Designing a minibinder for a sigma factor-like protein

The target was a sigma factor-like helix-turn-helix DNA-binding protein from Candidatus Binatus sp., possibly a single domain of it. Its sequence was: MKRQLNARKSTLPDVNHREDEARQLLAALPSQEQRIVRMRFGIDSEDYAVKEVARVLGISEAEVRTVEDKFLGRFRQTGPT

The starting design was a helical minibinder of 77 residues: PSVKELILEGIPEQAKRYIKNGHELAKEVLETYEKVKKNGLSIEGLFKEFSKDPKLNEFFQFVLIVVESRVAKALAQ

Backbone model:
């Protein structure tokens, strides 16, 4: 169940910890905000520019940028040195 | 190719996608990657060079997370 991921994760240990944090932060967002982040960064999705996400979801570009910045800001805050 | 090689190859491709889609630090990630590659590409060399700029390094860590996820998904299929 987990052996292929363990071999890959043992190669990049700092990335594995950060990956778990990113997934937790993403899961904690409301559904619409999760969709915004997934589309902007290509998580289980194609990568989209701010204007494209706004158009597809029927929201402002400002809202897209606000959600994106909030997510990255939280991700940065969870990264210990 | 090994998983490590697939990840190394995926970094510039992901950075290029992010540049196309307007992510602010993505061009600097690509430029820094190419600098390390010129002198002998390795995961350790990338980590060392990116660690010199904390803001860039945080974005690079996120790039790595996305690349690793895409490689893992591709290998599972």
């Amino acid at each position: 169940m987990k052996r292929q991921l363990n071999a890959r994760k043992s190669t990049l240990p700092d990335v594995n910890h950060r990956e778990d944090e990113a997934r937790q932060l993403l899961a904690a967002l409301p559904s619409q905000e999760q969709r915004i982040v997934r589309m902007r960064f290509g998580i289980d999705s194609e990568d989209y520019a701010v204007k494209e996400v706004a158009r597809v979801l029927g929201i402002s570009e400002a809202e897209v940028r606000t959600v994106e910045d909030k997510f990255l800001g939280r991700f940065r805050q969870t990264g210990p040195t | 190719p090994s998983v490590k090689e697939l990840i190394l190859e995926g970094i510039p491709e992901q950075a290029k996608r992010y540049i196309k889609n307007g992510h602010e630090l993505a061009k600097e990630v690509l430029e820094t990657y190419e600098k390390v590659k010129k002198n002998g590409l390795s995961i350790e060399g990338l980590f060392k060079e990116f660690s010199k700029d904390p803001k860039l390094n945080e974005f690079f860590q996120f790039v790595l997370i996305v690349v690793e996820s895409r490689v893992a998904k591709a290998l599972a299929q």

The site on the target included a nonpolar patch around F41, F71, L72 and F75, with R76 nearby. It also took in a loop from G42 to A49 and a stretch carrying L12, V15, N16, R18 and E19. Every structure and outcome here was predicted by a model, and none was verified by measurement.

1. The first candidate carried Y18E, in the binder's first helix. The tyrosine lay against target F41 and hydrogen-bonded to its backbone. This substitution was predicted to leave the binder far less able to bind. No reliable pose emerged, but glutamate presumably made a poor replacement for an aromatic ring beside a phenylalanine. The start remained the working design.

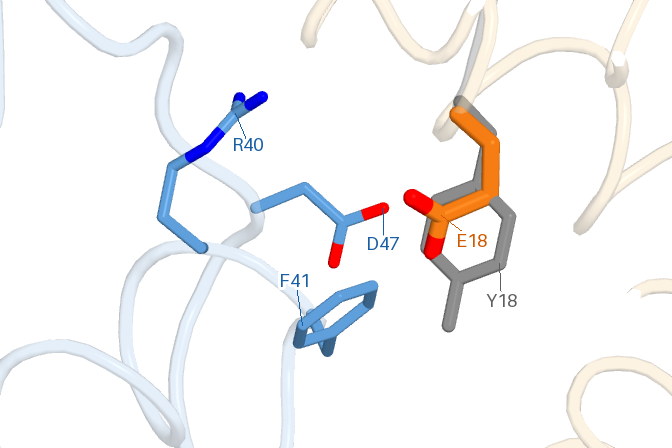
Y18E is overlaid on the earlier pose near target R40, F41 and D47, with the old side chain gray, the new one orange and target residues blue. Each close-up shows one of several predicted models, with close polar atoms joined by dashes; the text goes by what most predictions agree on, which may be fewer bonds.

2. Next came E58L, in the fourth helix, where the glutamate rested against target R76. In the model, the binder bearing E58L engaged the target less tightly than the working design did. The pose shifted, bringing leucine to target E21, A22, L25 and F75, while the first helix lost contacts with target D47. The new nonpolar contacts apparently did not repay those losses.

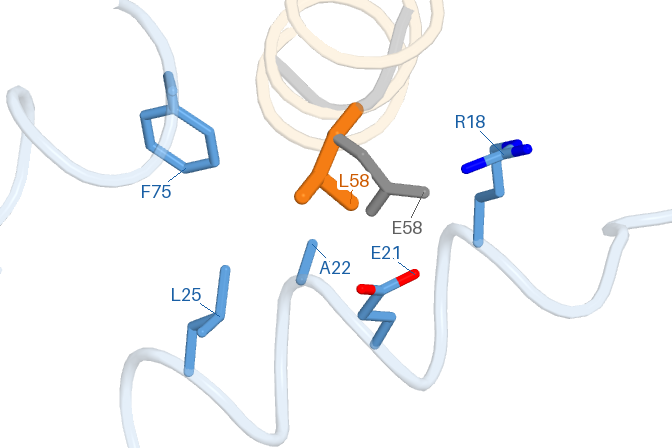
E58L is shown with target R18, E21, A22, L25 and F75, the old binder laid onto the new pose.

3. Q14H/A72E altered two helices. Binder Q14 had hydrogen-bonded to target D47, and binder A72 had touched target R8. The prediction suggested that the pair left the binder about equally potent at binding. In a shifted pose, histidine had no steady partner and glutamate sat near the like charge of target D44. New contacts with target L72 and F75 may have compensated. Neither substitution was kept.

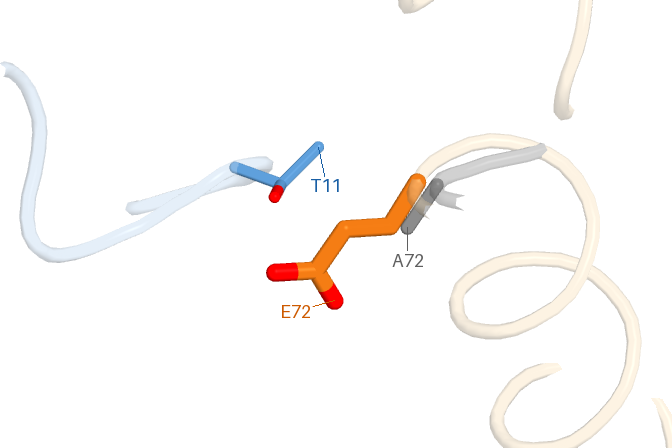
A72E appears beside target T11, with the old binder laid onto the new pose.

4. E68Q replaced a fourth-helix glutamate that sat close to another negative charge, target E19. Put simply, E68Q was predicted to make the binder stick more tightly. Glutamine hydrogen-bonded to target N16 and E19 and leaned on R8 and V15, although binder K73 lost its salt bridge to target D44. A neutral amide had probably turned repulsion into attraction. This became the working design.

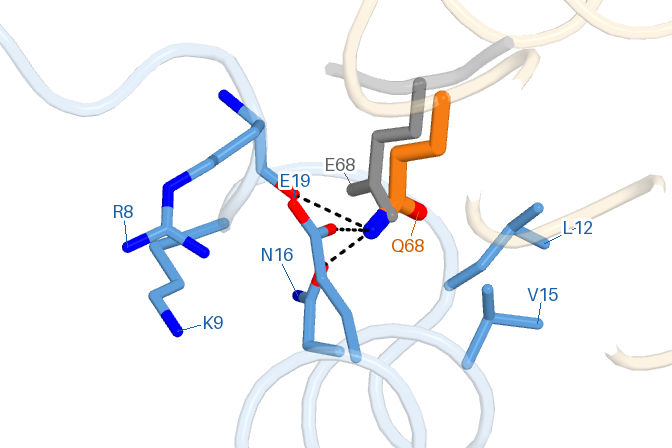
E68Q is shown among target R8, K9, L12, V15, N16 and E19.

5. N21Y changed a first-helix asparagine that nestled against target D47, Y48 and A49, with hydrogen bonds to R40 and the backbone of A49. This substitution greatly worsened predicted binding. The model could not place the binder with confidence, so the reason is a guess: the ring may have been too bulky to fit against the loop.

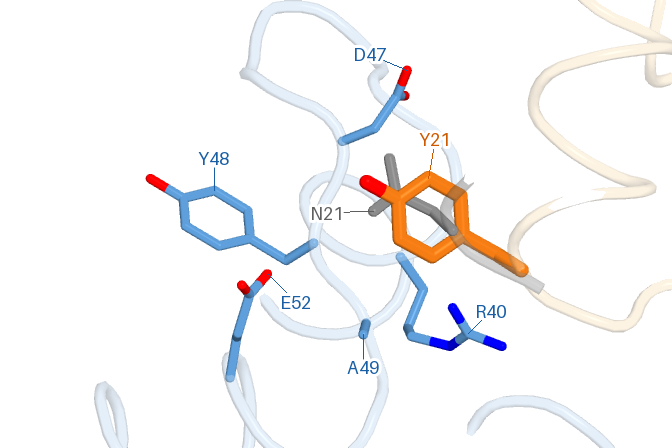
N21Y is shown with target R40, D47, Y48, A49 and E52.

6. I7N/L64F changed two nonpolar residues, binder I7 against target L12 and binder L64 against target V15. Computed binding with the pair worsened sharply. The pose moved, and neither new side chain held a lasting contact. Added polarity at one position or added bulk at the other could have been responsible, but neither was tested alone.

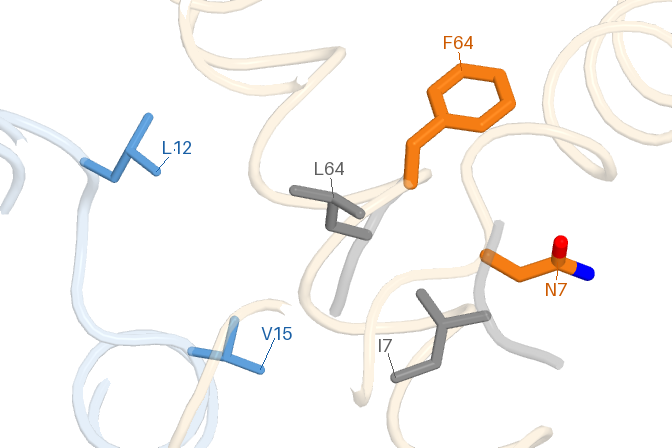
I7N/L64F is shown with target L12 and V15.

7. L64A shortened that same fourth-helix leucine beside target V15. The variant was predicted to be better able to bind. Alanine still reached V15. Elsewhere, binder K73 regained its salt bridge to target D44, and binder E58 switched its salt bridge from target R76 to R18. Perhaps the smaller side chain let the helix settle differently. L64A joined E68Q in the working design.

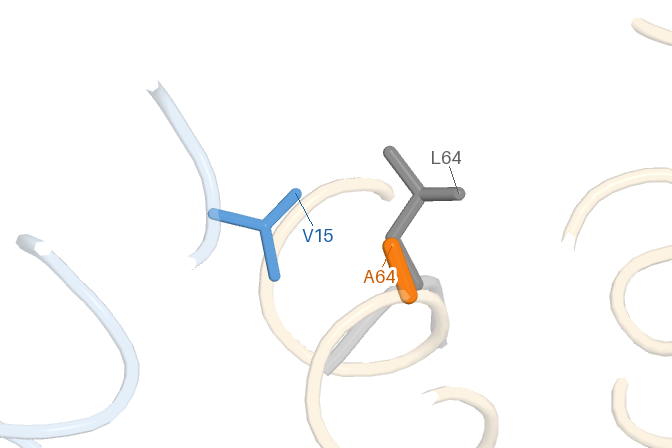
L64A is shown beside target V15.

8. E58M replaced the glutamate that now paired with target R18 and lay against R76. The binder bearing E58M was expected to engage the target far less tightly than the working design. Methionine reached target L72 and F75, but binder F62 came away from target F41, and some contacts with the target loop disappeared. As with leucine, nonpolar contact seemed a poor exchange for a negative charge near two arginines.

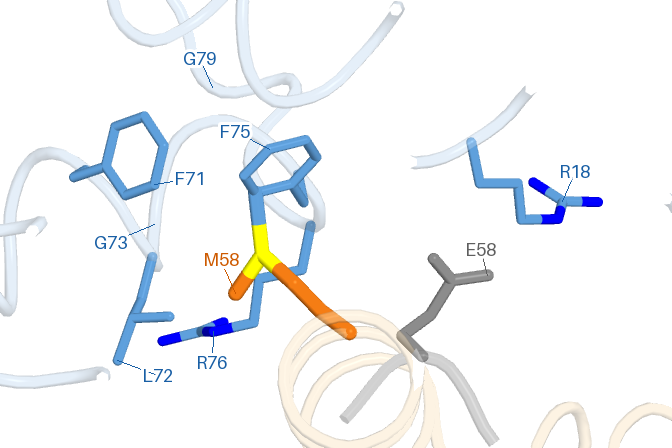
E58M is shown with target residues including R18, L72, F75 and R76.

9. F62A removed a fourth-helix ring that touched target F41, F71, L72 and F75. By the model's estimate, F62A left the binder about as potent at binding as the working design. Alanine kept only F75, and the pose shifted, with binder Y18 now touching target D47. The large ring was apparently dispensable despite its broad contacts. The substitution was not carried forward.

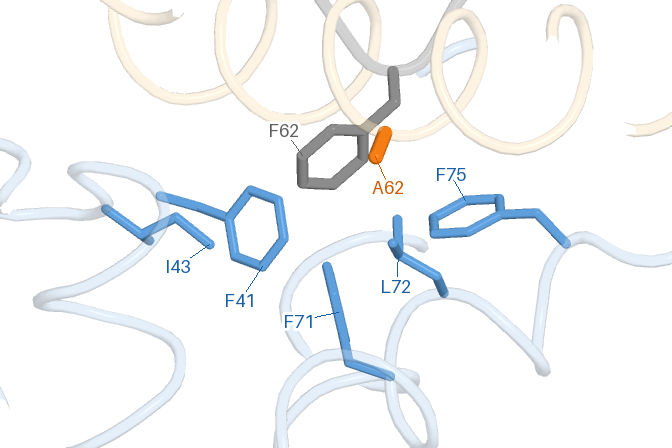
F62A is shown with target F41, I43, F71, L72 and F75.

10. Q14H came on its own this time, replacing the glutamine that hydrogen-bonded to target D47. In plain terms, it made the modelled binder stick far less tightly. Histidine only grazed target F41 and D47, and binder N21 lost contacts with target D47 and A49. A loosened hold on the loop was a plausible cause, though the unchanged outcome of Q14H/A72E suggested that the cost depended on the rest of the sequence.

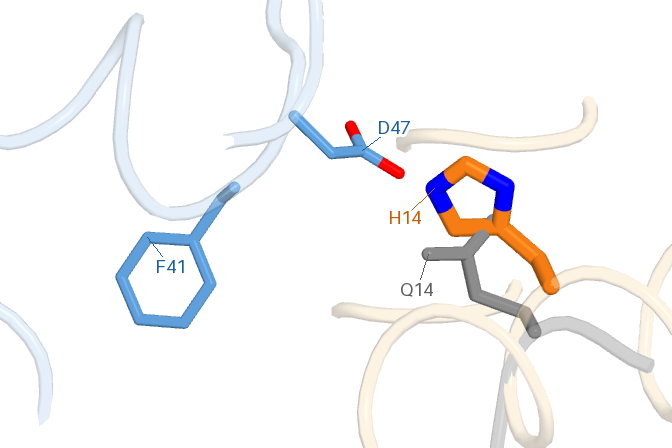
Q14H is shown with target F41 and D47.

11. Consider E58Q, which kept the shape of the glutamate beside target R18 and R76 but removed its charge. It greatly worsened predicted binding. Glutamine lay against target F75 with no salt bridge, and the links from binder Q61 to target R18 and from binder K73 to target D44 were lost. Such a close substitute pointed to the charge itself as the useful feature.

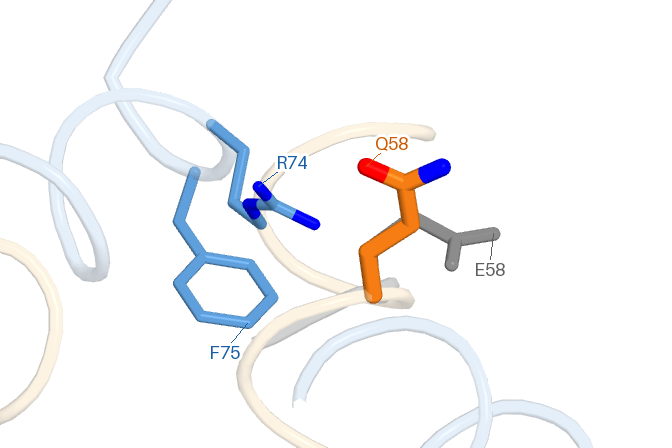
E58Q appears with target R74 and F75, the old binder laid onto the new pose.

12. E58Q/Q68E moved a negative charge along the fourth helix. Binder E58 had contacted target R18 and R76, while binder Q68 had hydrogen-bonded to target S10, N16 and E19. Modelled binding with the pair worsened. The new glutamine touched R76 without a salt bridge, and the restored glutamate again faced E19, so both changes looked electrostatically unfavorable. The contacts did not explain why the pair cost less than E58Q alone.

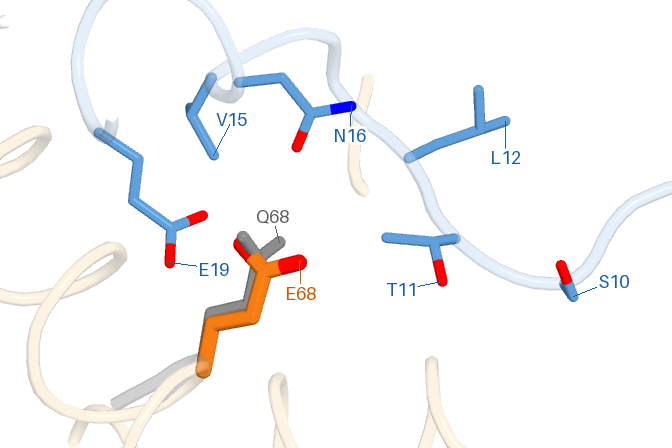
Q68E is shown with target S10, T11, L12, V15, N16 and E19.

13. F62L/A64L changed the phenylalanine on target F41, F71, L72 and F75, and the alanine on target V15. The variant was predicted to leave the binder better able to bind. Binder L62 touched only F41, while binder L64 and Q68 both met V15. Since position 64 had returned to leucine, this design differed from candidate 4 only by F62L, which accounted for its advantage over that earlier design. Leucine may have fitted the patch more easily than a rigid ring. Both substitutions entered the working design.

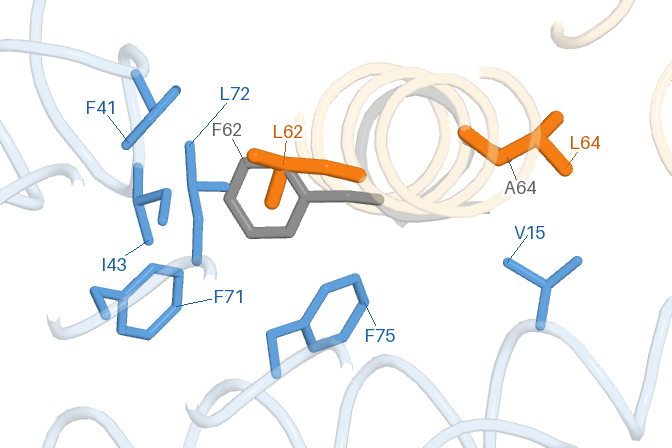
F62L/A64L is shown with target V15, F41, I43, F71, L72 and F75.

14. N21D put a charge on the residue that hydrogen-bonded to target R40 and D47 and fitted against D47, Y48 and A49. The binder bearing N21D was computed to engage the target about as tightly as the working design. Aspartate kept the backbone bond to R40 but approached the like charges of target D47 and E52. Its similar size, and a new salt bridge from binder R17 to target E46, may have offset that. It was not retained.

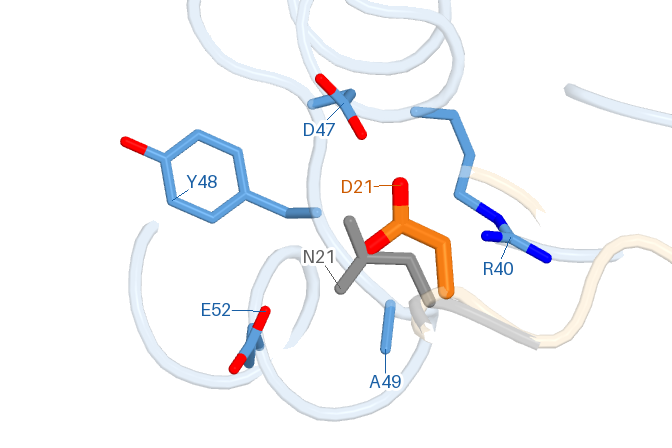
N21D is shown with target R40, D47, Y48, A49 and E52.

15. G22T added a side chain in the loop after the first helix, where glycine only brushed target R40. The model suggested that G22T rendered the binder far less potent at binding. It gave no trustworthy pose to inspect. Glycine allows backbone angles that threonine strongly disfavors, so the turn between binder N21 and H23 may have been distorted.

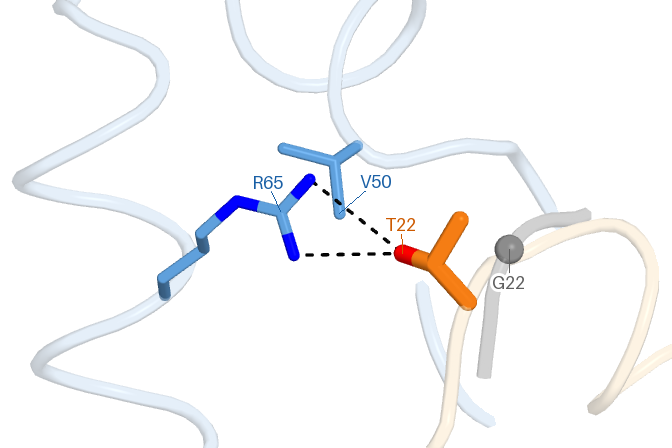
G22T is shown with target V50 and R65.

16. I65M replaced a fourth-helix isoleucine seated against target R18, E19 and F75. Put simply, the binder was expected to stick far less tightly. Methionine touched target E19 and I43, while binder Q68 lost its hydrogen bonds to target N16 and E19, and binder S69 lost its bond to target R23. The compact, branched isoleucine probably helped position those neighbors.

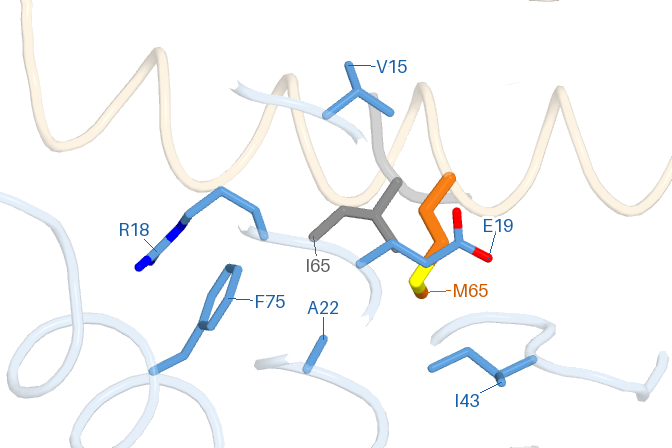
I65M is shown with target V15, R18, E19, A22, I43 and F75.

17. Now consider V66Y, at a fourth-helix valine that lightly touched target F41, G42 and I43. It made computed binding much worse. Tyrosine pressed on G42, and binder Q14, Q68 and R70 lost hydrogen bonds to target D47, E19 and S45, respectively. There was probably too little room for a ring against this loop.

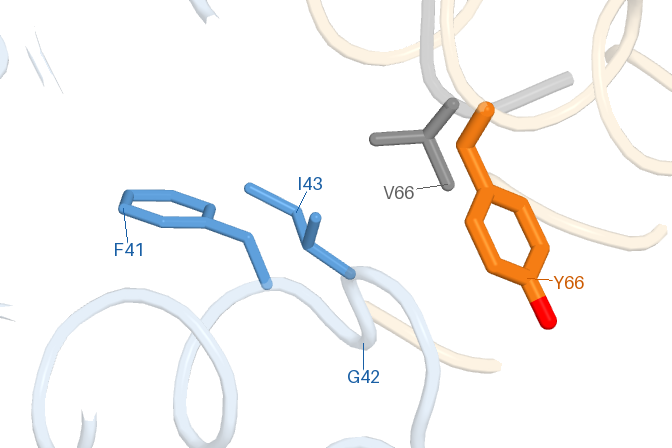
V66Y is shown with target F41, G42 and I43.

18. I65N put a polar side chain in place of the isoleucine on target R18, E19 and F75. Predicted binding with I65N fell steeply. In a shifted pose, asparagine hydrogen-bonded to the backbone of target R18 and E19 and touched A22. Like methionine, it gave up F75, and binder Q68 lost its bond to E19, which suggested that both shape and nonpolar character mattered here.

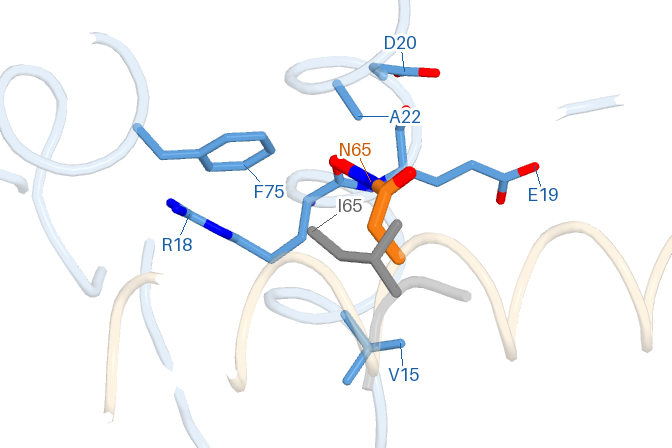
I65N is shown with target V15, R18, E19, D20, A22 and F75.

The best design overall was candidate 13, which differed from the start by F62L/E68Q. It was predicted to bind far better than the start, with a confidently modelled interface. Its sequence was: PSVKELILEGIPEQAKRYIKNGHELAKEVLETYEKVKKNGLSIEGLFKEFSKDPKLNEFFQLVLIVVQSRVAKALAQ

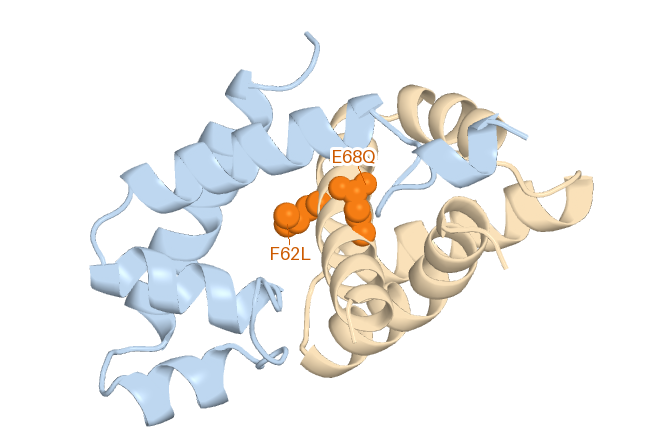
The final complex is shown with the target pale blue, the binder pale orange and the F62L/E68Q side chains as orange spheres.

So what did this target want from a binder? Along the target's R40 to A49 stretch, the predictions favored binder Y18 and H23 against F41, and binder Q14, R17 and R70 as polar partners for D47. They also favored a compact asparagine or aspartate at binder position 21, followed by glycine. On the binder's fourth helix, they favored a negative charge at 58 near the target's arginines, leucine at 62, isoleucine at 65 and a neutral amide at 68 facing target N16 and E19. Either leucine or alanine at 64 could meet target V15.

The predictions argued against bulky rings at binder positions 21 and 66, glutamate at 18 or 68, histidine alone at 14, threonine at 22, and loss of the charge at 58 or the isoleucine at 65. Overall, they favored matched charges and side chains that fitted the available space over simply adding nonpolar contact.